Substitutions in a minibinder against a WGR domain-containing protein

The target is a WGR domain-containing protein from Eubacteriales, or possibly one domain of it.

Target sequence: MEKRILISKILLFRDKIERWRICINYISNADFVLGYGFDKDKKMWKVYENNERGLKYEEYFKSEEEALEKLYKKVKFCYRTIK

Starting binder sequence: HSEKELEEKKEELLSALLKALQDFHRALDEYKENRTPSKRAAIQKVARKIQRLIKEMKKIAGEVQDEEFRSIKSLFRRYLRKARERGYVDIEEQ

Backbone model:
Amino acid sequence: MEKRILISKILLFRDKIERWRICINYISNADFVLGYGFDKDKKMWKVYENNERGLKYEEYFKSEEEALEKLYKKVKFCYRTIK
Amino acid sequence: HSEKELEEKKEELLSALLKALQDFHRALDEYKENRTPSKRAAIQKVARKIQRLIKEMKKIAGEVQDEEFRSIKSLFRRYLRKARERGYVDIEEQ
């Protein structure tokens, strides 16, 4: 799936999971974040989730597309579990 | 005026539109976190940039049948409408 299409699909959920910040291609230490970005030290793409107590989940991928696909799945799961 | 040049410009504009949409969401989040006049102005600046890029895209292709462009436009309209309802911006949708 093309990168632009994946990002567009992810952003479609932004107003459906308004408690959460969706961080596209950057790393944030804010609470309630679902995001991805490039980790310069590991030279890999990170997908991560912060809750009210900080980093809860992180997973690393060799390609940006893989990271975006994982973020999309996490965002969809978050939407399903809110209500 | 070649078909190749037109397609290259279309790709450039689509990439710029998606980048600007990402900037818009980030600006909205930053304003929600700390409501300052400068952050409010940043939202409006990015929203106006998106409106200009949509206008440029329409000039190149007329009524664009591109699914990606329609999706990005629709997404922007939804977010702008939400931002207006919350009082974050006062920019008209056109």

All structures and effects described here are computed with a structural model and, though plausible, have not been checked by experiment.

Round 1. R78L replaces an arginine on binder helix 3 that forms a salt bridge with target Asp15. Predicted affinity is about unchanged, and the starting design remains the current lead. Leu78 rests against target Asp15, while new salt bridges join binder Lys82 to that aspartate and binder Asp29 to target Arg21. These may compensate for the lost charge pair.

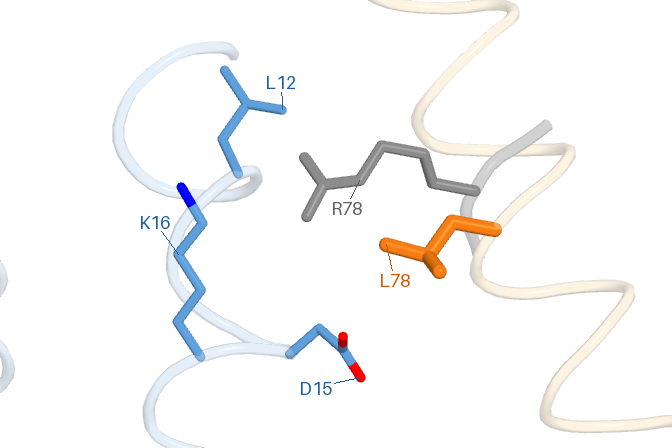
R78L beside target Leu12, Asp15 and Lys16, with the old side chain in gray, the new one in orange and target residues in blue. Throughout, dashed lines are the polar contacts of just the one model drawn; the text goes by what most predictions agree on, which may be fewer bonds.

Round 2. L18S, E68K and L75A are made together. Leu18 on helix 1 contacts target Arg4 and Ile7; on helix 3, Glu68 pairs with target Arg4 near target Glu2, and Leu75 covers target Ser8, Leu11 and Leu12. The combination is computed to be unfavorable and is dropped. The model cannot place this variant reliably, so its contacts are unknown. Losing two large hydrophobic side chains and reversing a charge beside an arginine could each contribute.

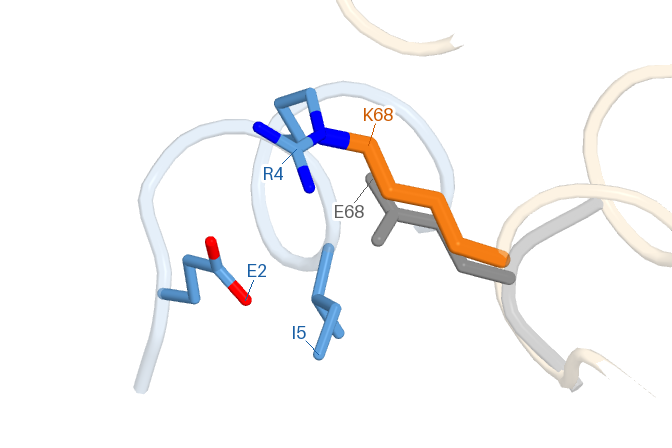
E68K near target Glu2, Arg4 and Ile5, with the variant superimposed on the earlier design's pose.

Round 3. H25F changes a helix 1 histidine that lies against target Leu11 and Arg14. Predicted affinity increases greatly, and this variant becomes the current lead. Phe25 keeps the same partners, and its larger, nonpolar ring probably suits the leucine and the aliphatic stem of the arginine better. Helix 3 also adjusts: Ser71 reaches target Leu12, Leu75 reaches target Asp15, and the Tyr79 hydrogen bond moves from the backbone of target Leu11 to that of Arg14. Binder Gln22 loses target Ile7, and binder Arg86 loses its salt bridge with target Glu18.

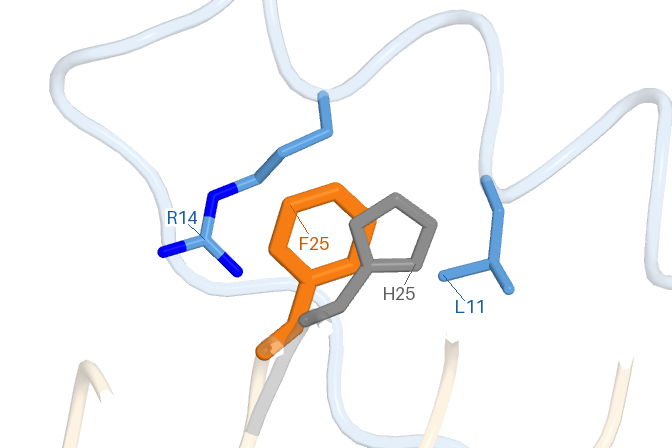
H25F with target Leu11 and Arg14.

Round 4. D29Q alters an aspartate that pairs with target Arg14 and touches Arg21, while L75K alters a leucine lying on target Leu12 and Asp15. The pair is predicted to be severely damaging and is not kept. No dependable binding geometry emerges. Plausibly, removing an acid beside two arginines and placing a charge against a leucine are both costly, but their shares cannot be separated.

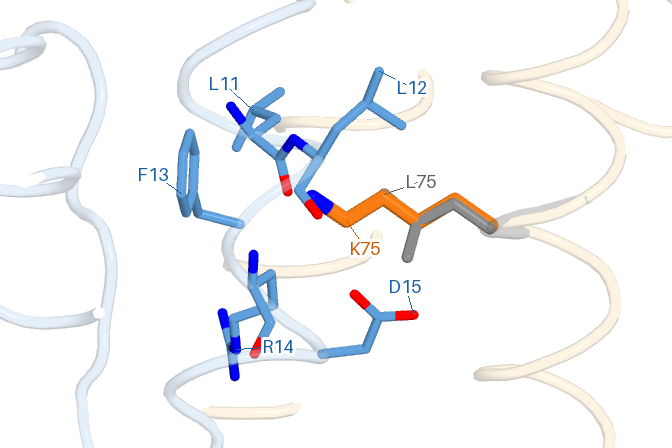
L75K beside target Leu11, Leu12, Phe13, Arg14 and Asp15, overlaid on the earlier design's pose.

Round 5. K4E and E8K on helix 1 are combined with I91V in a loop; none of the original residues makes lasting contact with the target. The substitutions are predicted to be harmless but bring no gain, so the current lead stays. The new side chains also remain off the interface, which probably explains the lack of effect.

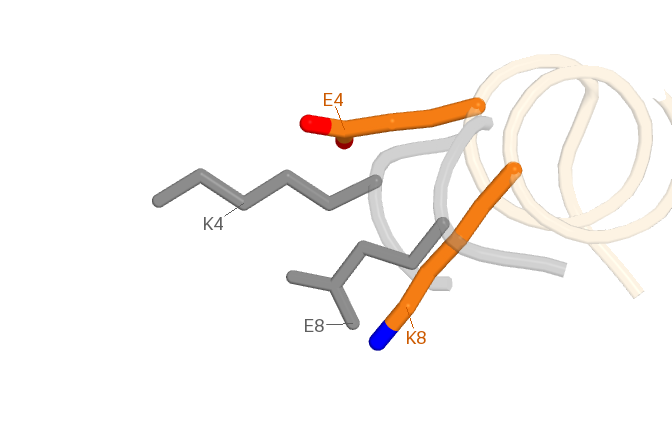
K4E and E8K on the binder, with no target residue near enough to draw.

Round 6. S15P, Q22F and E68K come next. Binder Ser15 grazes target Arg4, Gln22 sits against target Ile24, and Glu68 pairs with target Arg4 while hydrogen bonding to Ser8. By the model, this variant is much less likely to bind, and it is discarded. Its position on the target is too uncertain to assign contacts. Proline may distort helix 1, lysine may repel target Arg4, and phenylalanine may be too bulky for its site.

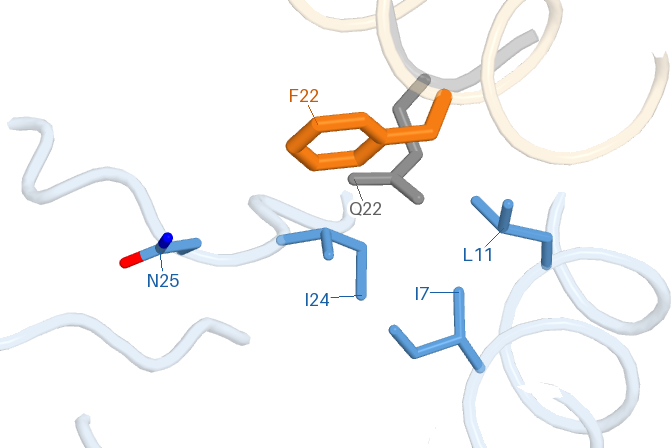
Q22F with target Ile7, Leu11, Ile24 and Asn25.

Round 7. Q22I replaces the glutamine on target Ile24, and I72L replaces a helix 3 isoleucine that only brushes target Ser8. Together they are predicted to be advantageous, and both enter the current lead. Ile22 retains target Ile24, Leu72 settles against target Leu12, and binder Leu75 regains target Leu11. A better fit to the target's aliphatic surface is the likely reason, although neither substitution is tested alone.

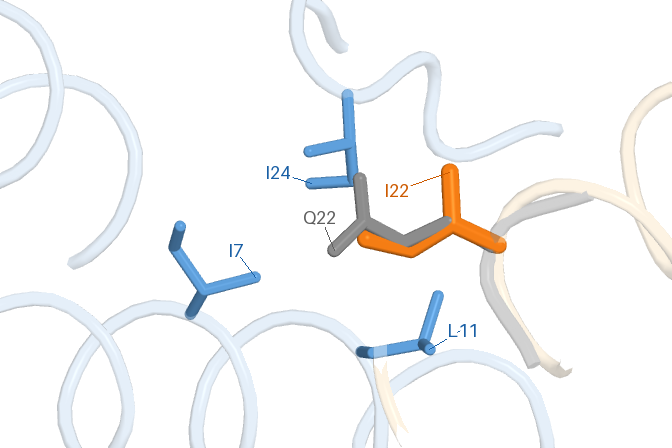
Q22I with target Ile7, Leu11 and Ile24.

Round 8. S15D, S71E and R78N change three binder residues: Ser15 lightly touches target Arg4, Ser71 lies on target Leu12, and Arg78 leans on target Asp15 and pairs with its charge. The set is predicted to be tolerated, without benefit, and is not carried forward. Binder Asp15 forms a salt bridge with target Arg4, Glu71 stays on target Leu12, and Asn78 hydrogen bonds to target Asp15. The salt bridge gained may offset the one given up.

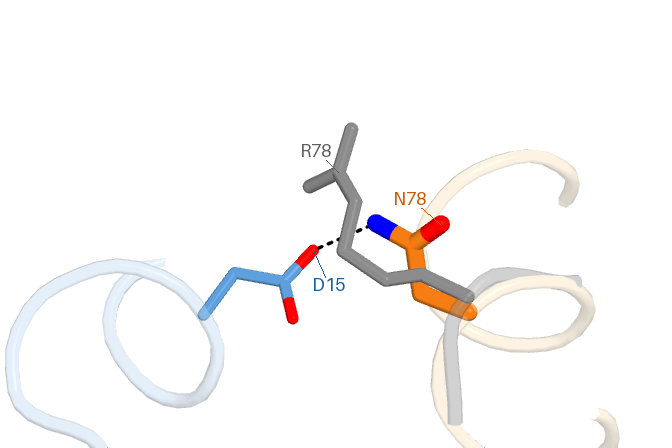
R78N with target Asp15.

Round 9. S71E is now made alone, at the serine touching target Leu12. Predicted affinity holds roughly level, and the current lead is retained. Glu71 touches the same leucine but finds no charged partner, which suggests that its carboxylate has little to offer here.

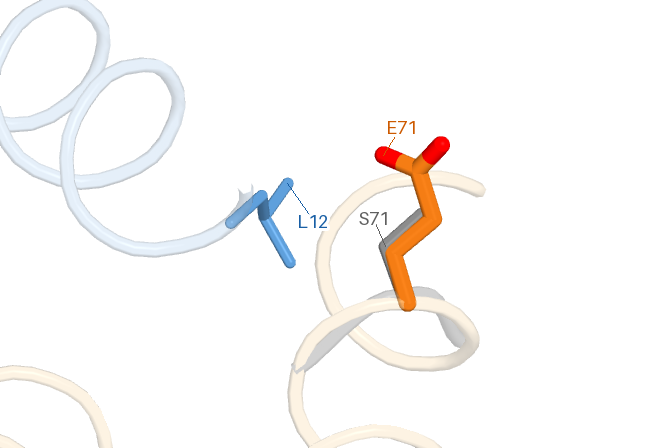
S71E with target Leu12.

Round 10. S15F replaces the serine at the edge of target Arg4, and E33Q replaces a helix 1 glutamate that lies along target Arg21 in a salt bridge. Predicted affinity decreases, and neither is kept. Phe15 rests on target Arg4, while Gln33 only skims target Arg21, Ser28 and Ala30. The cost may come from losing the charge pair without compensation, from the bulky ring at position 15, or from both.

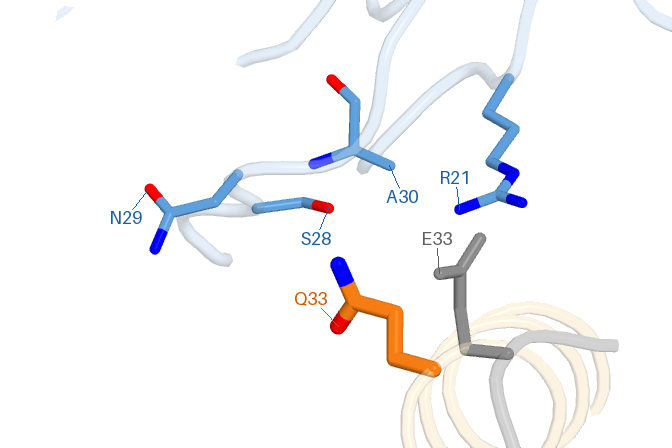
E33Q with target Arg21, Ser28, Asn29 and Ala30.

Round 11. E33P, E68K and L72W are combined. Beforehand, Glu33 pairs with target Arg21, Glu68 engages target Arg4 and Ser8, and Leu72 contacts target Leu12. The combination is predicted to be harmful and is set aside. Pro33 and Lys68 keep only glancing contacts, with target Arg21 and Ser8 respectively. Trp72 covers target Ser8 and Leu12 and hydrogen bonds to the serine. Binder Ile22 gains target Ile7, but binder Leu14 leaves target Arg4. The added contacts apparently fail to offset two lost salt bridges and a proline in a helix.

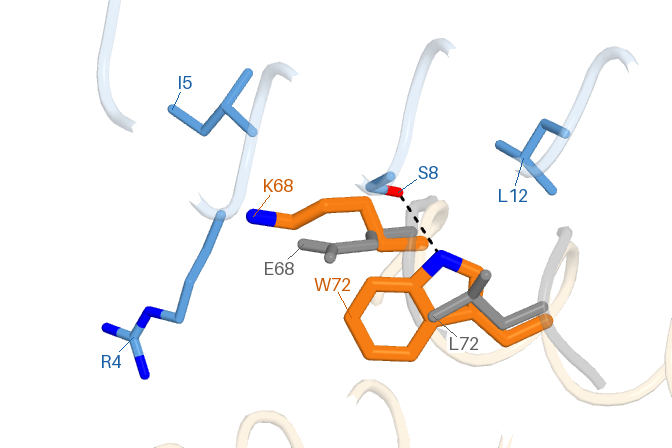
L72W and E68K with target Arg4, Ile5, Ser8 and Leu12.

Round 12. S15D and R78N return without S71E, replacing the serine that grazes target Arg4 and the arginine paired with target Asp15. The pair is computed to be about neutral, leaving the current lead in place. As in round 8, binder Asp15 bridges to target Arg4 and Asn78 hydrogen bonds to target Asp15. The two effects may cancel, or both may simply be small.

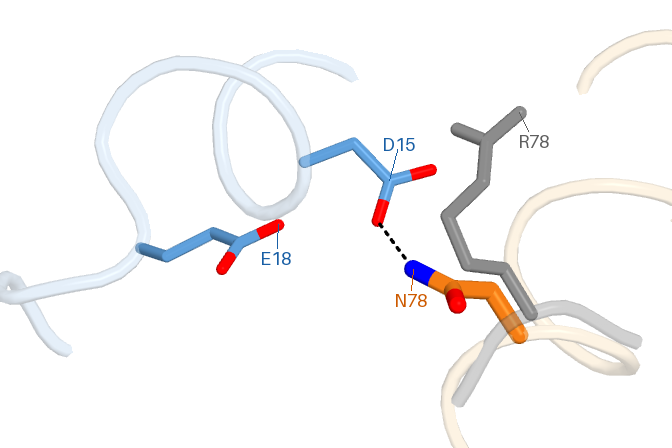
R78N with target Asp15 and Glu18.

Round 13. D29K changes the aspartate that now bridges target Arg14 and Arg21. Y79F changes the tyrosine that lies on target Arg14 and Asp15 and hydrogen bonds to the Arg14 backbone. Predicted affinity decreases sharply, and the variant is rejected. Lys29 contacts target Arg21 and Cys23 and hydrogen bonds to Ser28, but both salt bridges are gone. Phe79 keeps its neighbors yet lacks the hydroxyl needed for the backbone bond. A positive charge near two arginines is a likely cause, possibly compounded by that missing bond.

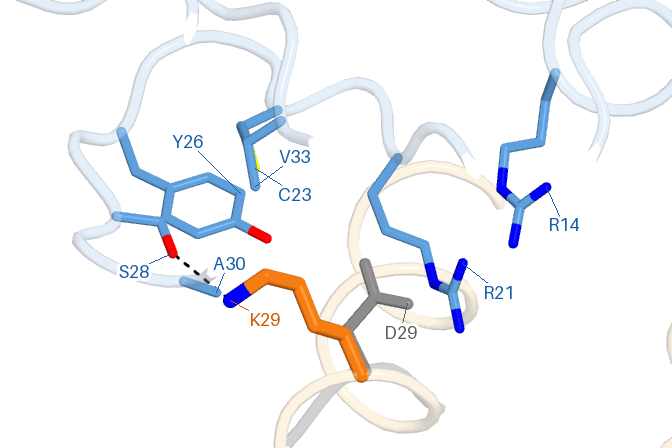
D29K with nearby target residues, including Arg14, Arg21, Cys23 and Ser28.

Round 14. R26K exchanges a helix 1 arginine resting on target Tyr26. The model finds the variant about as likely to bind as the current lead, which is kept. Lys26 occupies the same spot, so either long, positively charged side chain seems able to lie against the aromatic ring.

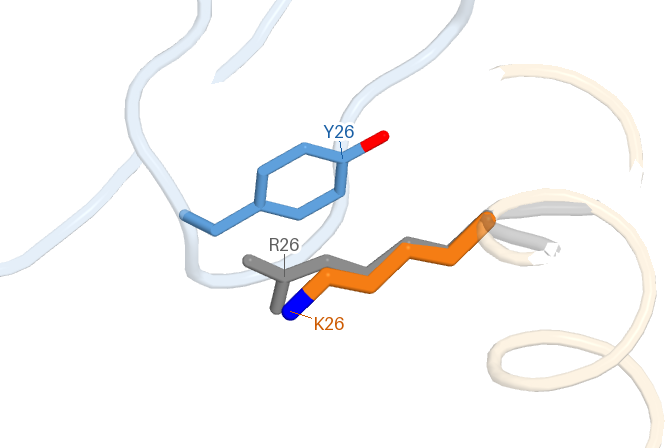
R26K with target Tyr26.

Round 15. E33R and R78Y replace two salt-bridging residues, partnered with target Arg21 and Asp15 respectively. The pair is predicted to be tolerated but no better, and is not adopted. Arg33 makes no persistent contact, whereas Tyr78 spans target Asp15 and Glu18 and hydrogen bonds to the latter. Target Arg14 loses its salt bridge with binder Asp29 but gains contact with Leu75 and a hydrogen bond from Tyr79. These gains may balance the losses, and Glu33 appears dispensable in this setting.

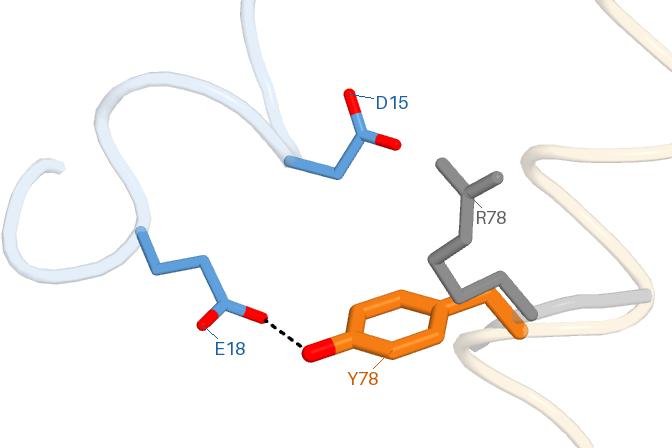
R78Y with target Asp15 and Glu18.

Round 16. I22Y is made alone, at the isoleucine touching target Ile24. It is computed to be unfavorable, so Ile22 stays. Tyr22 reaches target Ile7 and Leu11 as well as Ile24, and the contacts alone therefore do not explain the result. A large ring with a polar hydroxyl may fit this aliphatic patch less comfortably than isoleucine.

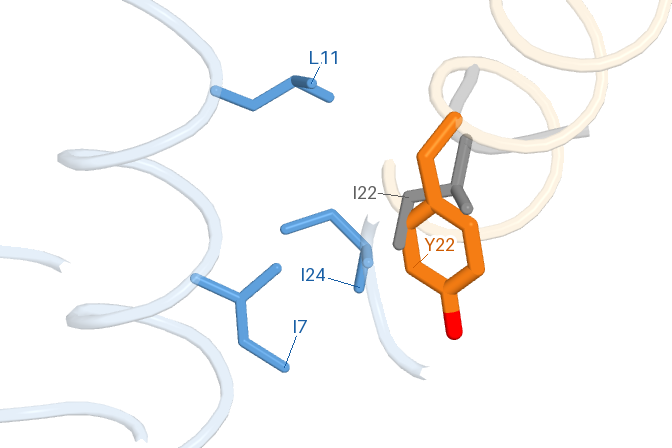
I22Y with target Ile7, Leu11 and Ile24.

Round 17. F25M replaces the ring on target Leu11 and Arg14, and D29S replaces the acid paired with target Arg14 and Arg21. The substitutions are predicted to be highly damaging and are abandoned. The model gives no trustworthy arrangement of the complex. Flexible methionine and uncharged serine may together weaken the hold around target Arg14, though neither can be blamed individually.

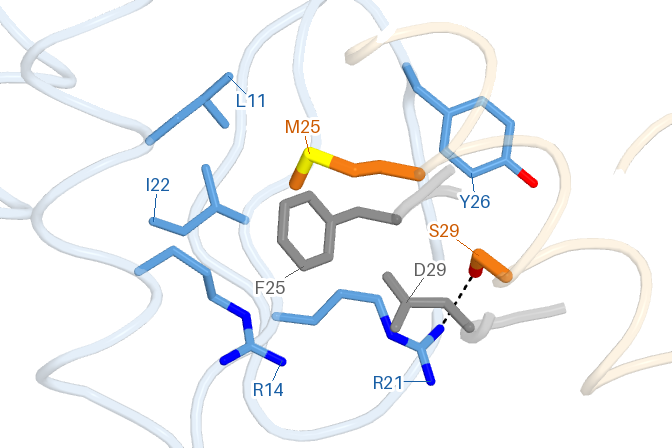
D29S and F25M with target Leu11, Arg14, Arg21, Ile22 and Tyr26.

Round 18. L18F, L75I and Y79W are introduced together. Leu18 contacts target Arg4, Ile7 and Ser8; Leu75 contacts target Leu11, Leu12 and Asp15; and Tyr79 lies on target Arg14 and Asp15, bonded to the Arg14 backbone. The set is computed to be strongly unfavorable and is dropped. Phe18 keeps target Arg4 and Ile7, Ile75 keeps only target Leu12, and Trp79 extends to target Glu18 but loses the backbone bond. Binder Leu14 also leaves target Arg4. Poorer shape matching and the lost hydrogen bond probably outweigh a restored salt bridge between binder Arg86 and target Glu18.

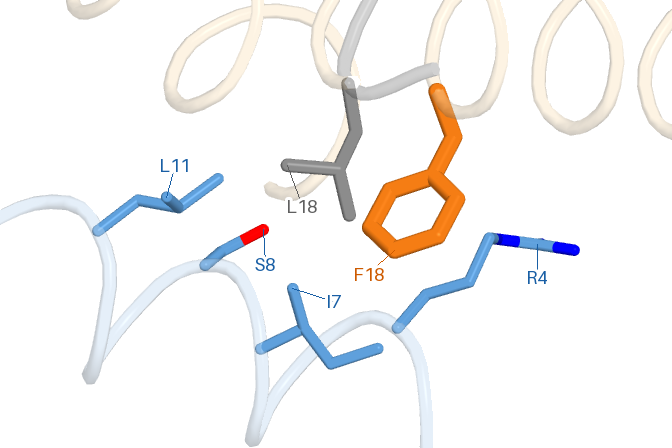
L18F with target Arg4, Ile7, Ser8 and Leu11.

Round 19. S15D, L18V and A42V alter the serine grazing target Arg4, the leucine on target Arg4, Ile7 and Ser8, and a helix 2 alanine with no stable target contact. The combination is predicted to be helpful and becomes the current lead. Binder Asp15 pairs with target Arg4, Val18 retains target Arg4 and Ile7, and Val42 stays off the interface. Binder Ile22 gains target Ile7 and Leu72 gains target Ser8, while Asp29 loses its bridge to target Arg21. Binder Arg78 lies less closely on target Asp15 but keeps that salt bridge, unlike in rounds 8 and 12. The added charge pair or a closer fit around the smaller valine may be responsible, but no substitution is isolated.

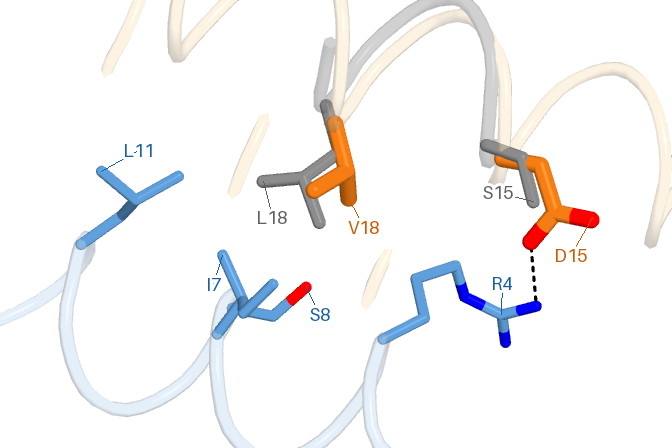
L18V and S15D with target Arg4, Ile7, Ser8 and Leu11.

The best design overall comes from round 19 and carries S15D, L18V, Q22I, H25F, A42V and I72L. Its predicted affinity is much higher than that of the starting design, and its interface is modelled with confidence.

Final binder sequence: HSEKELEEKKEELLDALVKALIDFFRALDEYKENRTPSKRAVIQKVARKIQRLIKEMKKIAGEVQDEEFRSLKSLFRRYLRKARERGYVDIEEQ

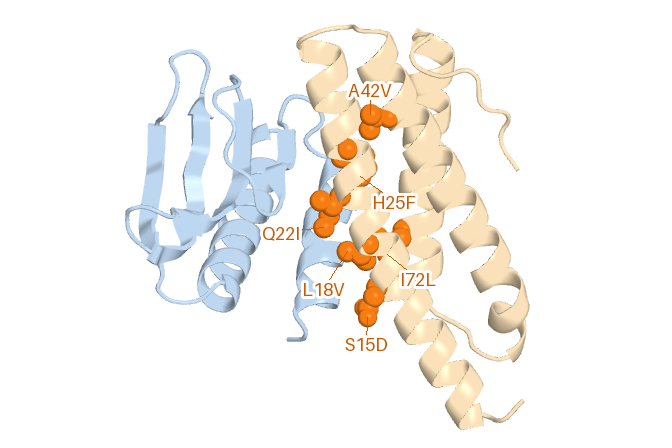
The final complex, with the target in pale blue, the binder in pale orange and side chains that differ from the start as orange spheres.

The predictions favor a binder whose helices 1 and 3 cover target Ile7, Leu11, Leu12 and Ile24 with well-fitted hydrophobic side chains. The clearest preference is for phenylalanine at binder position 25, against target Leu11 and Arg14. Aliphatic residues complete this surface: valine or leucine at 18, isoleucine at 22, and leucine at 72 and 75, although the support for these comes mostly from combined substitutions.

Around this core, the predictions favor acids at binder positions 11, 15 and 68 facing target Arg4, aspartate at 29 near target Arg14 and Arg21, and tyrosine at 79 to hydrogen bond with the target backbone. Binder Glu33, Arg78 and Lys82 add salt bridges with target Arg21, Asp15 and Glu18 respectively. Binder positions 26, 71 and 78 accept the alternatives tried.

The model disfavors tyrosine at binder position 22, and every variant that removes the acid at 29, places lysine at 68, replaces Leu75 or Tyr79, or puts proline in helix 1 has lower predicted affinity. The same holds for aromatic residues at 15, 18 and 72. Apart from I22Y, these warnings rest on combinations, but together they argue for matching shape and charge rather than adding bulk.